Designing a minibinder for a DUF1292 domain-containing protein

The target is a DUF1292 domain-containing protein from the Terrabacteria group.

Target sequence: MKKPILTPEDELPELEHKEGCQVIEIDFRDEANEFLIITFVTIFVTLEKSGGDGYNTPNDIRLKKDIHEIEYHCFDFDGNRVIDEGGVIYKELEKIIKWEYEN

Starting binder: QRVGGFRLTSQKLRKLSPGSSNAYLVAQFLPDEPTDDPDVLTRRKAVAVYSVRTRKLTVEVKLDGVEREFVRTTDDPEATVRAVLREVAQ

Folding the sequences together gives this model.
């Protein structure tokens, strides 16, 4: 398999602005390797009181987002399940999802 | 929308190229009862992927920490998914 390059099928979902656990669905496609990935992300959202990032006021309330689980299902373009040997797809998937949702 | 303790939360058609018969119907099911308990949300869900071209339906169900996979060839993927979820609920 060539190095995965995952393209989202849709605009990435926005999280609901509420405390608690949420599940979002993000589908990806890799055109070169010819597979579809259906991904379910379970995310914790909590309210955190913070002193900011050094550029804001000292007393700030922020949403903390923590990835609890990334579940994924890979299918080739013929509809056969693809096995992610060595976690190569997962590593790229996790990187993208943490970049977009975790703080 | 509801069957076997699951509710349909997402259903999407994914075309692999414009004008192609090579497409997938993807459906996601979460627990019927509202919850924000991550243990329930990660252990109780179902996914169905249907290839329009091959008429192959794959349903994976997680229930109480047990995963089961069902593969069917069908002309009616919605009815088939519902039958699978009812059977698993028994």
């Amino acid at each position: 398999m060539k190095k995965p390059i995952l393209t989202p099928e849709d605009e990435l979902p926005e999280l609901e602005h509420k405390e608690g656990c949420q599940v979002i669905e993000i589908d990806f496609r890799d055109e070169a390797n010819e597979f579809l990935i259906i991904t379910f992300v379970t995310i914790f959202v909590t309210l955190e009181k913070s002193g900011g990032d050094g550029y804001n006021t000292p007393n700030d309330i922020r949403l903390k987002k923590d990835i609890h689980e990334i579940e994924y299902h890979c299918f080739d373009f013929d509809g056969n399940r693809v096995i992610d040997e060595g976690g190569v797809i997962y590593k790229e998937l996790e990187k993208i999802i943490k970049w977009e949702y975790e703080n | 929308q509801r069957v076997g303790g699951f509710r349909l939360t997402s259903q999407k058609l994914r075309k692999l190229s414009p004008g192609s018969s090579n497409a997938y119907l993807v459906a996601q099911f979460l627990p019927d009862e509202p919850t924000d308990d991550p243990d329930v949300l990660t252990r109780r869900k179902a996914v169905a992927v249907y290839s329009v071209r091959t008429r192959k339906l794959t349903v994976e169900v997680k229930l109480d920490g047990v995963e089961r996979e069902f593969v069917r060839t069908t002309d009616d993927p919605e009815a088939t998914v519902r039958a699978v979820l009812r059977e698993v609920a028994q």

All structures and changes in binding described here are predictions, not measurements.

Is the Y24V mutant worth synthesizing if the goal is tighter binding than the starting design, the first incumbent?

Result: Probably not; predicted binding looks unchanged. Binder Y24, on strand 2, lies against target L36, F77 and G79 and hydrogen-bonds to the backbone of D76 and G79. Valine only grazes target L36 and I38, but the binder shifts and finds contacts with target G20, F40 and H68, which may compensate. Y24 stays.

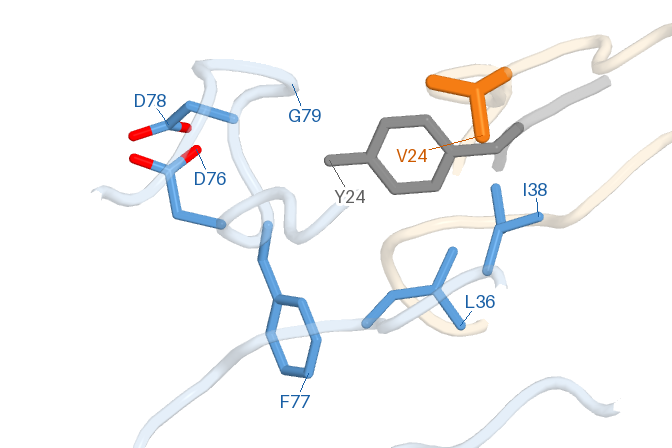
Y24V near target L36, I38, F77 and G79, with the old side chain gray, the new one orange and target residues blue. These views use one predicted model apiece and draw its polar contacts as dashes; the text follows the consensus of the predictions, so the two can differ.

True or false: the E69D mutant would outperform the incumbent.

Result: False; it is predicted to underperform. Binder E69, on strand 5, forms a salt bridge with target R81. Aspartate keeps the charge but makes no lasting contact, probably because it is one carbon shorter. The bridge from binder K62 to target E71 also disappears.

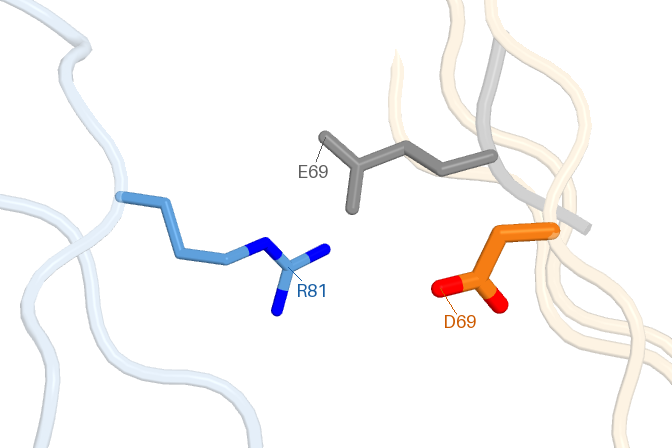
E69D beside target R81.

Were the binder to carry T42H, how would it fare relative to the incumbent?

Result: It is expected to fare worse. Binder T42, on helix 1, rests against target T42 and E69. Histidine hydrogen-bonds to that glutamate but leaves the target threonine, and packing elsewhere on target V23 and F75 is lost. The ring may be too bulky here.

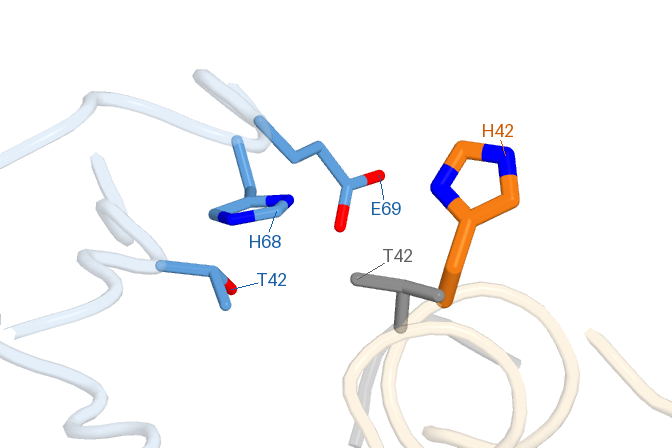
T42H with target T42, H68 and E69.

Claim: the P38K/L41K mutant and the incumbent bind about equally. True or false?

Result: False; the mutant is predicted to bind far worse. On helix 1, binder P38 covers target C21, F44 and H68, while binder L41 meets target C21 and V23. With both lysines, no reliable bound arrangement emerges. Charges plausibly suit this largely nonpolar patch poorly, though neither mutation can be blamed alone.

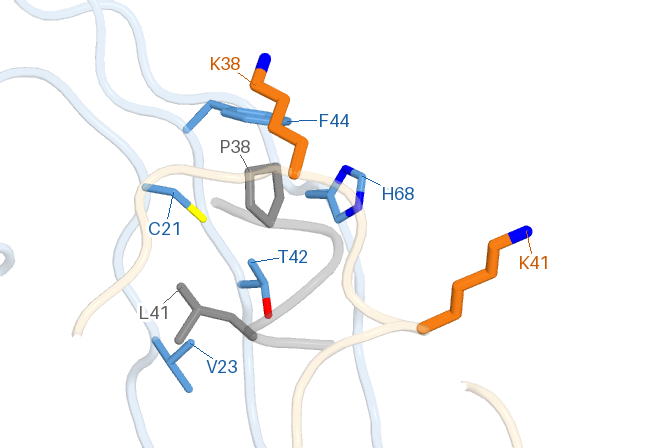
P38K/L41K laid onto the incumbent's pose, near target C21, V23, F44 and H68.

Does Q28R favour or disfavour binding to the target?

Result: It strongly favours predicted binding, and the mutant becomes the incumbent. Binder Q28, on strand 2, simply leans on target F40. Arginine keeps that contact, lies along target E25, hydrogen-bonds to the backbone of I26 and T39, and forms a salt bridge with D27. Its long stem and positive tip seem to satisfy nonpolar and polar partners at once, outweighing the lost packing of binder Y24 on target F77.

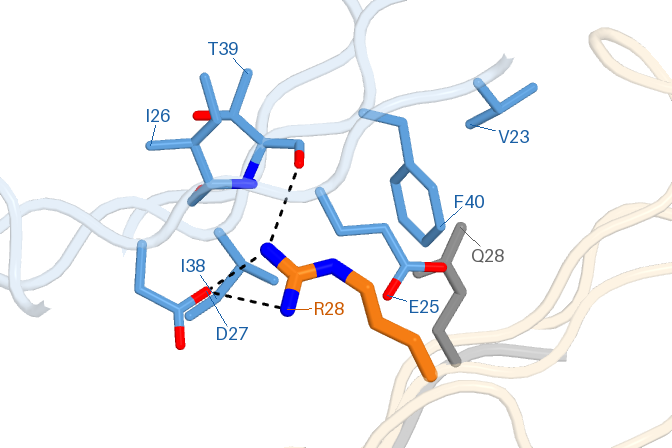
Q28R among target E25, I26, D27, T39 and F40.

Is T9V worth making in pursuit of tighter binding?

Result: No, it is predicted to bind worse than the incumbent. Binder T9, on strand 1, hydrogen-bonds to target E25. Valine is similar in size but lacks the hydroxyl and only brushes that glutamate. Losing the bond without gaining packing may explain the decline, although contacts around binder Y24 also change.

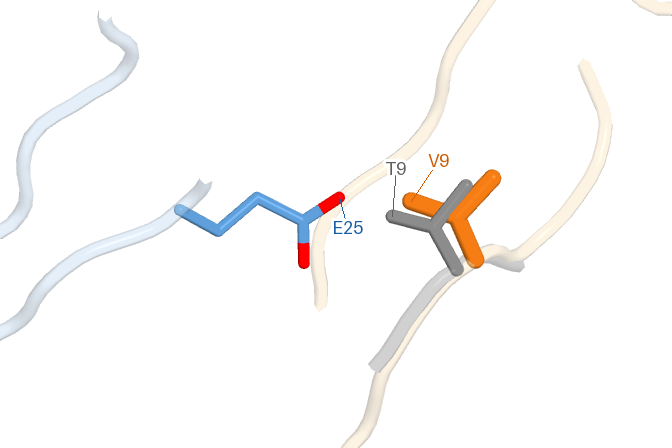
T9V beside target E25.

True or false: P38Y/T42N would bind the target better than the incumbent does.

Result: False; its computed binding is weaker. On helix 1, tyrosine retains the proline's partners, reaches target T42 and hydrogen-bonds to target E69. Asparagine, however, gives up the binder threonine's packing, and binder K45 loses its bridge to target E69. The new contacts apparently fail to repay those losses.

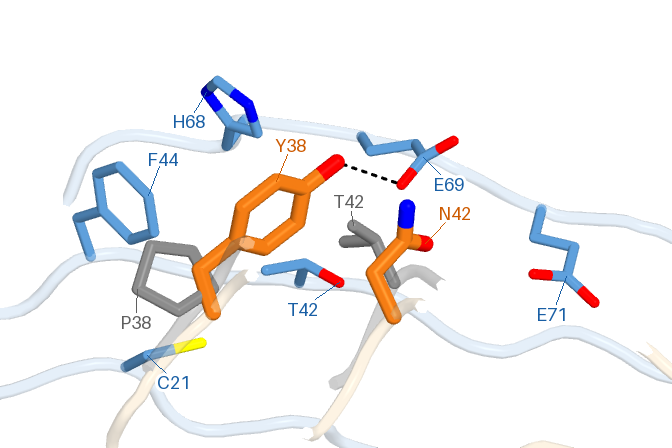
P38Y/T42N with target C21, T42, F44, H68 and E69.

Were the binder to carry P38Y alone, how would it compare with the incumbent?

Result: Worse, by prediction. Tyrosine again touches target C21, T42, F44 and H68, while binder T54 loses a hydrogen bond to the backbone of target D78. The contacts do not clearly explain the decline, but it evidently does not require T42N.

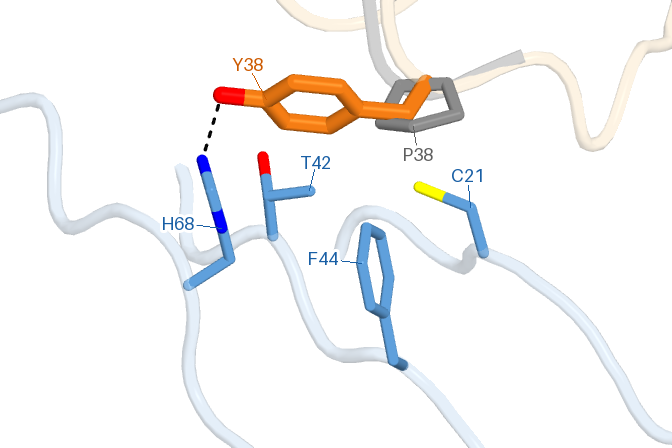
P38Y with target C21, T42, F44 and H68.

Claim: R28W/L30I binds about as well as the incumbent. True or false?

Result: False; modelled binding is far worse. Both positions lie on strand 2. Tryptophan contacts target V23 and F40 but loses the arginine's salt bridge and backbone hydrogen bonds. Binder L30 also sits against target V23 and F40, whereas isoleucine holds no consistent contact. Either loss could contribute.

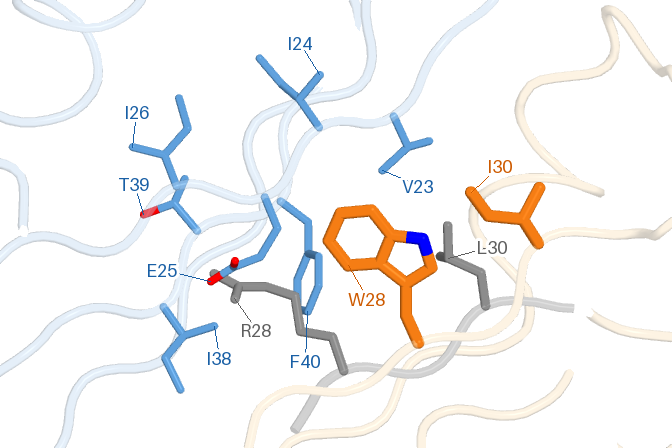
R28W/L30I near target V23, E25, I26, T39 and F40.

Does R28Y/T54R help or hinder binding?

Result: It greatly hinders predicted binding. In the incumbent, the binder's loop residue T54 touches target D78 and hydrogen-bonds to its backbone, while binder R28 bridges to target D27. The mutant cannot be placed on the target with confidence, so its contacts are unknown. Removing R28 is a plausible cause, but T54R may share the blame.

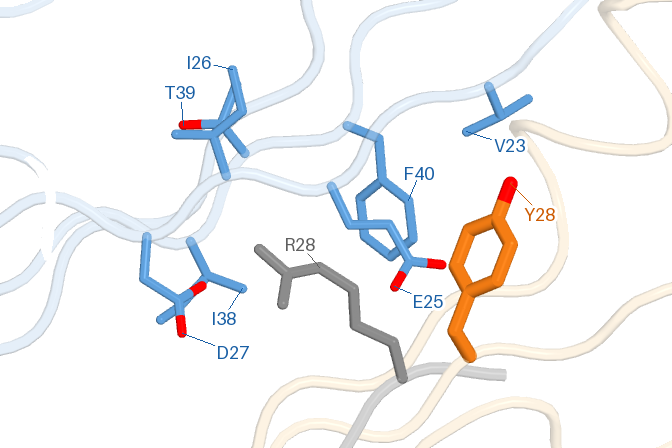
R28Y laid onto the incumbent's pose, near target E25, D27 and F40.

Would K62S be worth synthesizing for tighter binding?

Result: No, it is expected to bind far worse. Binder K62, on strand 4, pairs with target E71, while the short, neutral serine finds no stable partner. Hydrogen bonds to target E9, D78 and N80 also vanish. This acidic site appears to want a long, positive side chain.

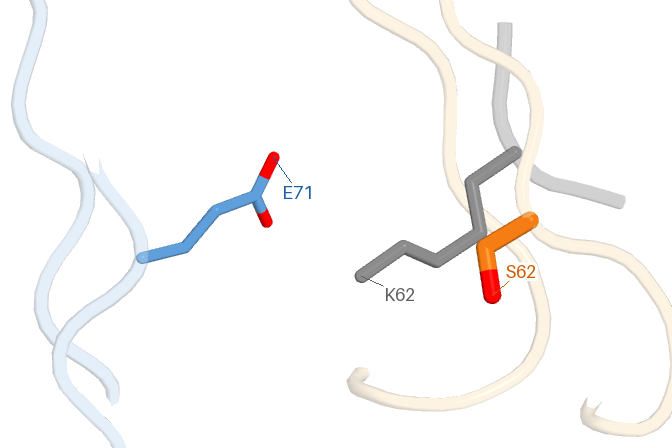
K62S beside target E71.

True or false: the E69A mutant would beat the incumbent.

Result: False; it is predicted to bind worse. Alanine still touches target R81 but cannot form the glutamate's salt bridge. Taken with E69D, this suggests that the position needs both negative charge and reach.

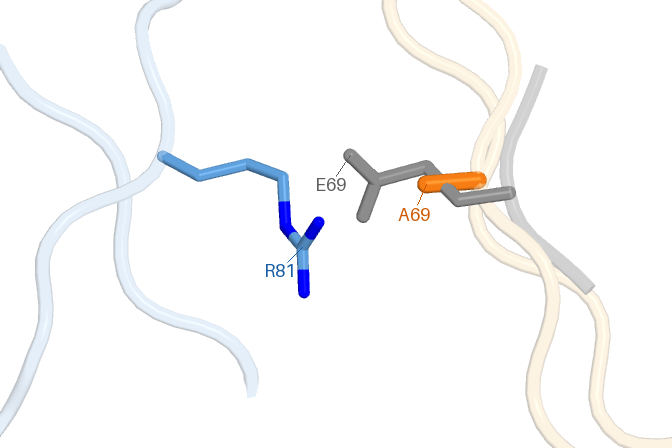
E69A beside target R81.

How would a binder carrying T9I/R14Y fare against the incumbent?

Result: It is predicted to be on par, so neither strand 1 mutation is kept. Isoleucine trades the hydrogen bond to target E25 for packing. Tyrosine replaces the arginine's salt bridges to target D10 and D27 with hydrogen bonds, keeps its packing and adds target L36. Each exchange may be roughly even, or one may offset the other.

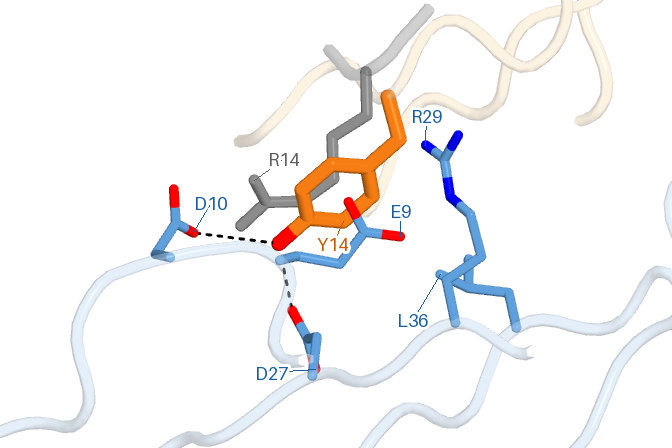
R14Y among target E9, D10, D27 and L36.

Claim: R14S/L41T and the incumbent bind about equally. True or false?

Result: False; the mutant's predicted binding is far weaker. Serine loses the bridges to target D10 and D27 and merely skims E9 and R29. On helix 1, threonine keeps the leucine's contact with target V23 but loses C21. Both side chains are probably too short, though their effects cannot be separated.

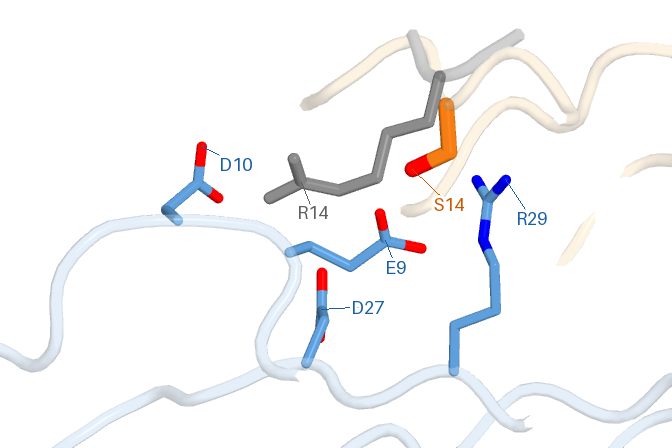
R14S near target E9, D10, D27 and R29.

Is K45R/E60R favourable or unfavourable for binding?

Result: It favours predicted binding, and both mutations join Q28R in the incumbent. On strand 3, binder R45 keeps the lysine's bridges to target E69 and E71 and its contact with F40, and adds a hydrogen bond to target T42. On strand 4, binder R60 hydrogen-bonds to target H73 and lies against R81, replacing a salt bridge with a like-charge encounter. Extra positive charge may suit this acidic target enough to cover that cost, but neither mutation earns the credit alone.

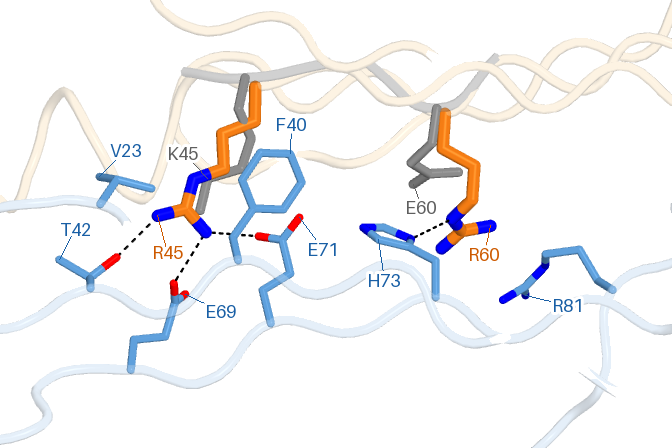
K45R/E60R with target F40, T42, E69, E71, H73 and R81.

If tighter binding is the goal, is L16Y/K62P worth making?

Result: No, it is computed to bind far worse. Like the binder's loop residue L16, tyrosine rests on target F77, and it bonds to that residue's backbone, but the backbone bond to target R29 is gone. Proline removes the bridges from binder K62 to target E69 and E71 and may distort strand 4. K62S suggests that this lost charge contributes.

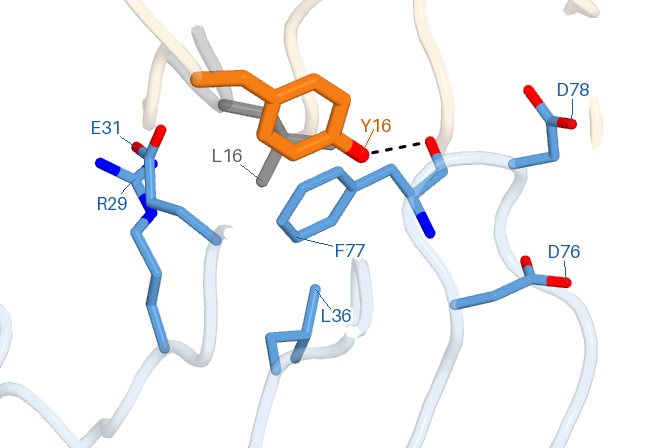
L16Y near target R29, E31, L36 and F77.

True or false: A46L would outperform the incumbent.

Result: False; it falls far short in predicted binding. Alanine and leucine at this strand 3 position both scarcely reach target F40, so the contacts offer little explanation. The larger side chain might disturb the binder's own fold.

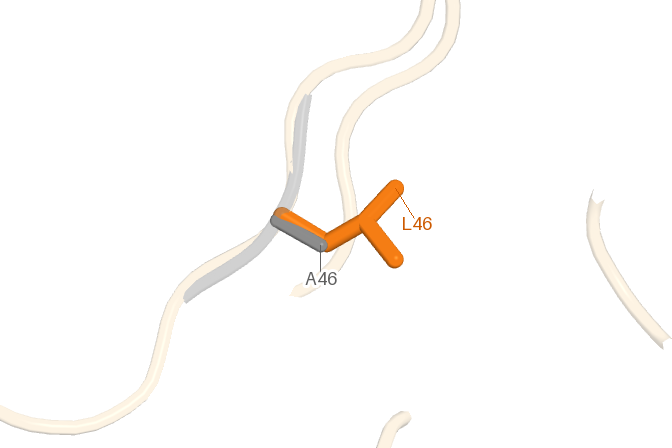
A46L, with no target residue close enough to be drawn.

Were the binder to carry R45W/R60E, where would it stand relative to the incumbent?

Result: Far behind in predicted binding. Tryptophan lies against target F40, E71 and H73 but forfeits the arginine's salt bridges and hydrogen bond. Binder E60 regains its bridge to target R81. Since earlier incumbents also carry that glutamate, the tryptophan is the likelier source of so large a drop.

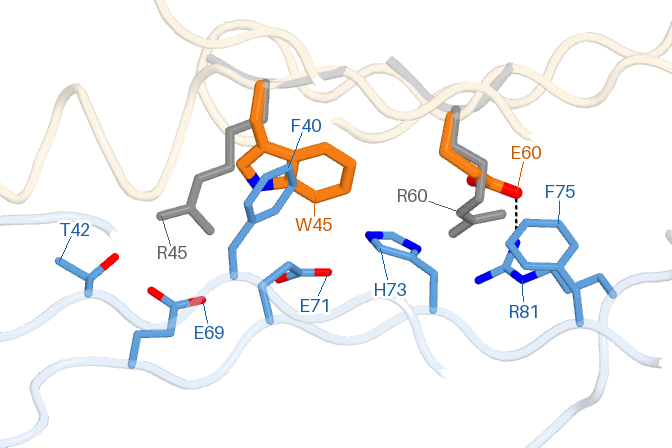
R45W/R60E with target F40, E69, E71, H73 and R81.

Claim: the L16G/R45D mutant ties with the incumbent. True or false?

Result: False; it is predicted to bind worse. Glycine preserves the backbone bond to target R29 but loses the leucine's packing on F77. Aspartate still touches target F40, yet drops the salt bridges and puts negative charge near target E71. Lost packing and repulsion may both count.

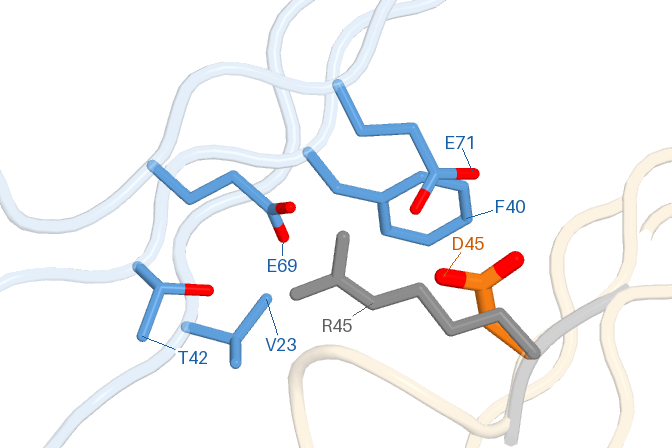
R45D near target F40, T42, E69 and E71.

The best design overall is Q28R/K45R/E60R, which has a confidently modelled interface and is predicted to bind far better than the start.

Final binder: QRVGGFRLTSQKLRKLSPGSSNAYLVARFLPDEPTDDPDVLTRRRAVAVYSVRTRKLTVRVKLDGVEREFVRTTDDPEATVRAVLREVAQ

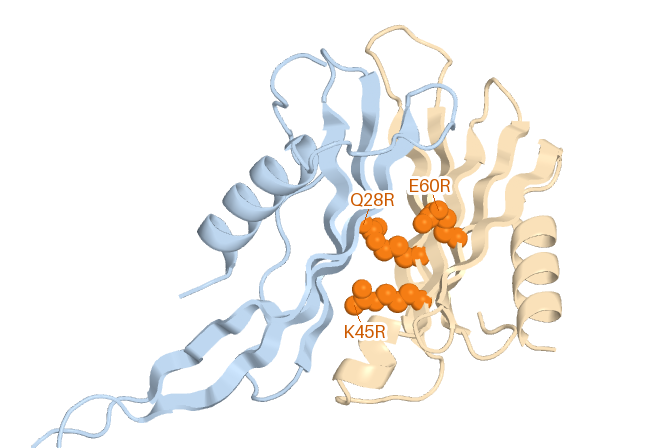
The final complex, with the target pale blue, the binder pale orange and side chains that differ from the start as orange spheres.

The predictions favour long, positive side chains facing this target's acidic residues. The clearest cases are binder R28, which joins target D27, F40 and the nearby backbone, and binder K62, which meets target E69 and E71. Binder R45 shares that acidic pair and is favoured together with R60. Binder position 14 seems to need length and polar bonding toward target D10 and D27, while binder position 69 prefers glutamate opposite target R81.

The favoured designs also keep compact packing from binder P38, L41 and T42 on the helix, while binder V26, L30, V47 and V49 cover target V23, I38, F40 and F75. Binder position 24 tolerates valine. The predictions argue against a pair of lysines on the helix's nonpolar contact face, added bulk at binder positions 38, 42 or 46, shortened salt-bridge partners, and combinations that put an aromatic ring at 28 or 45 or an acid at 45.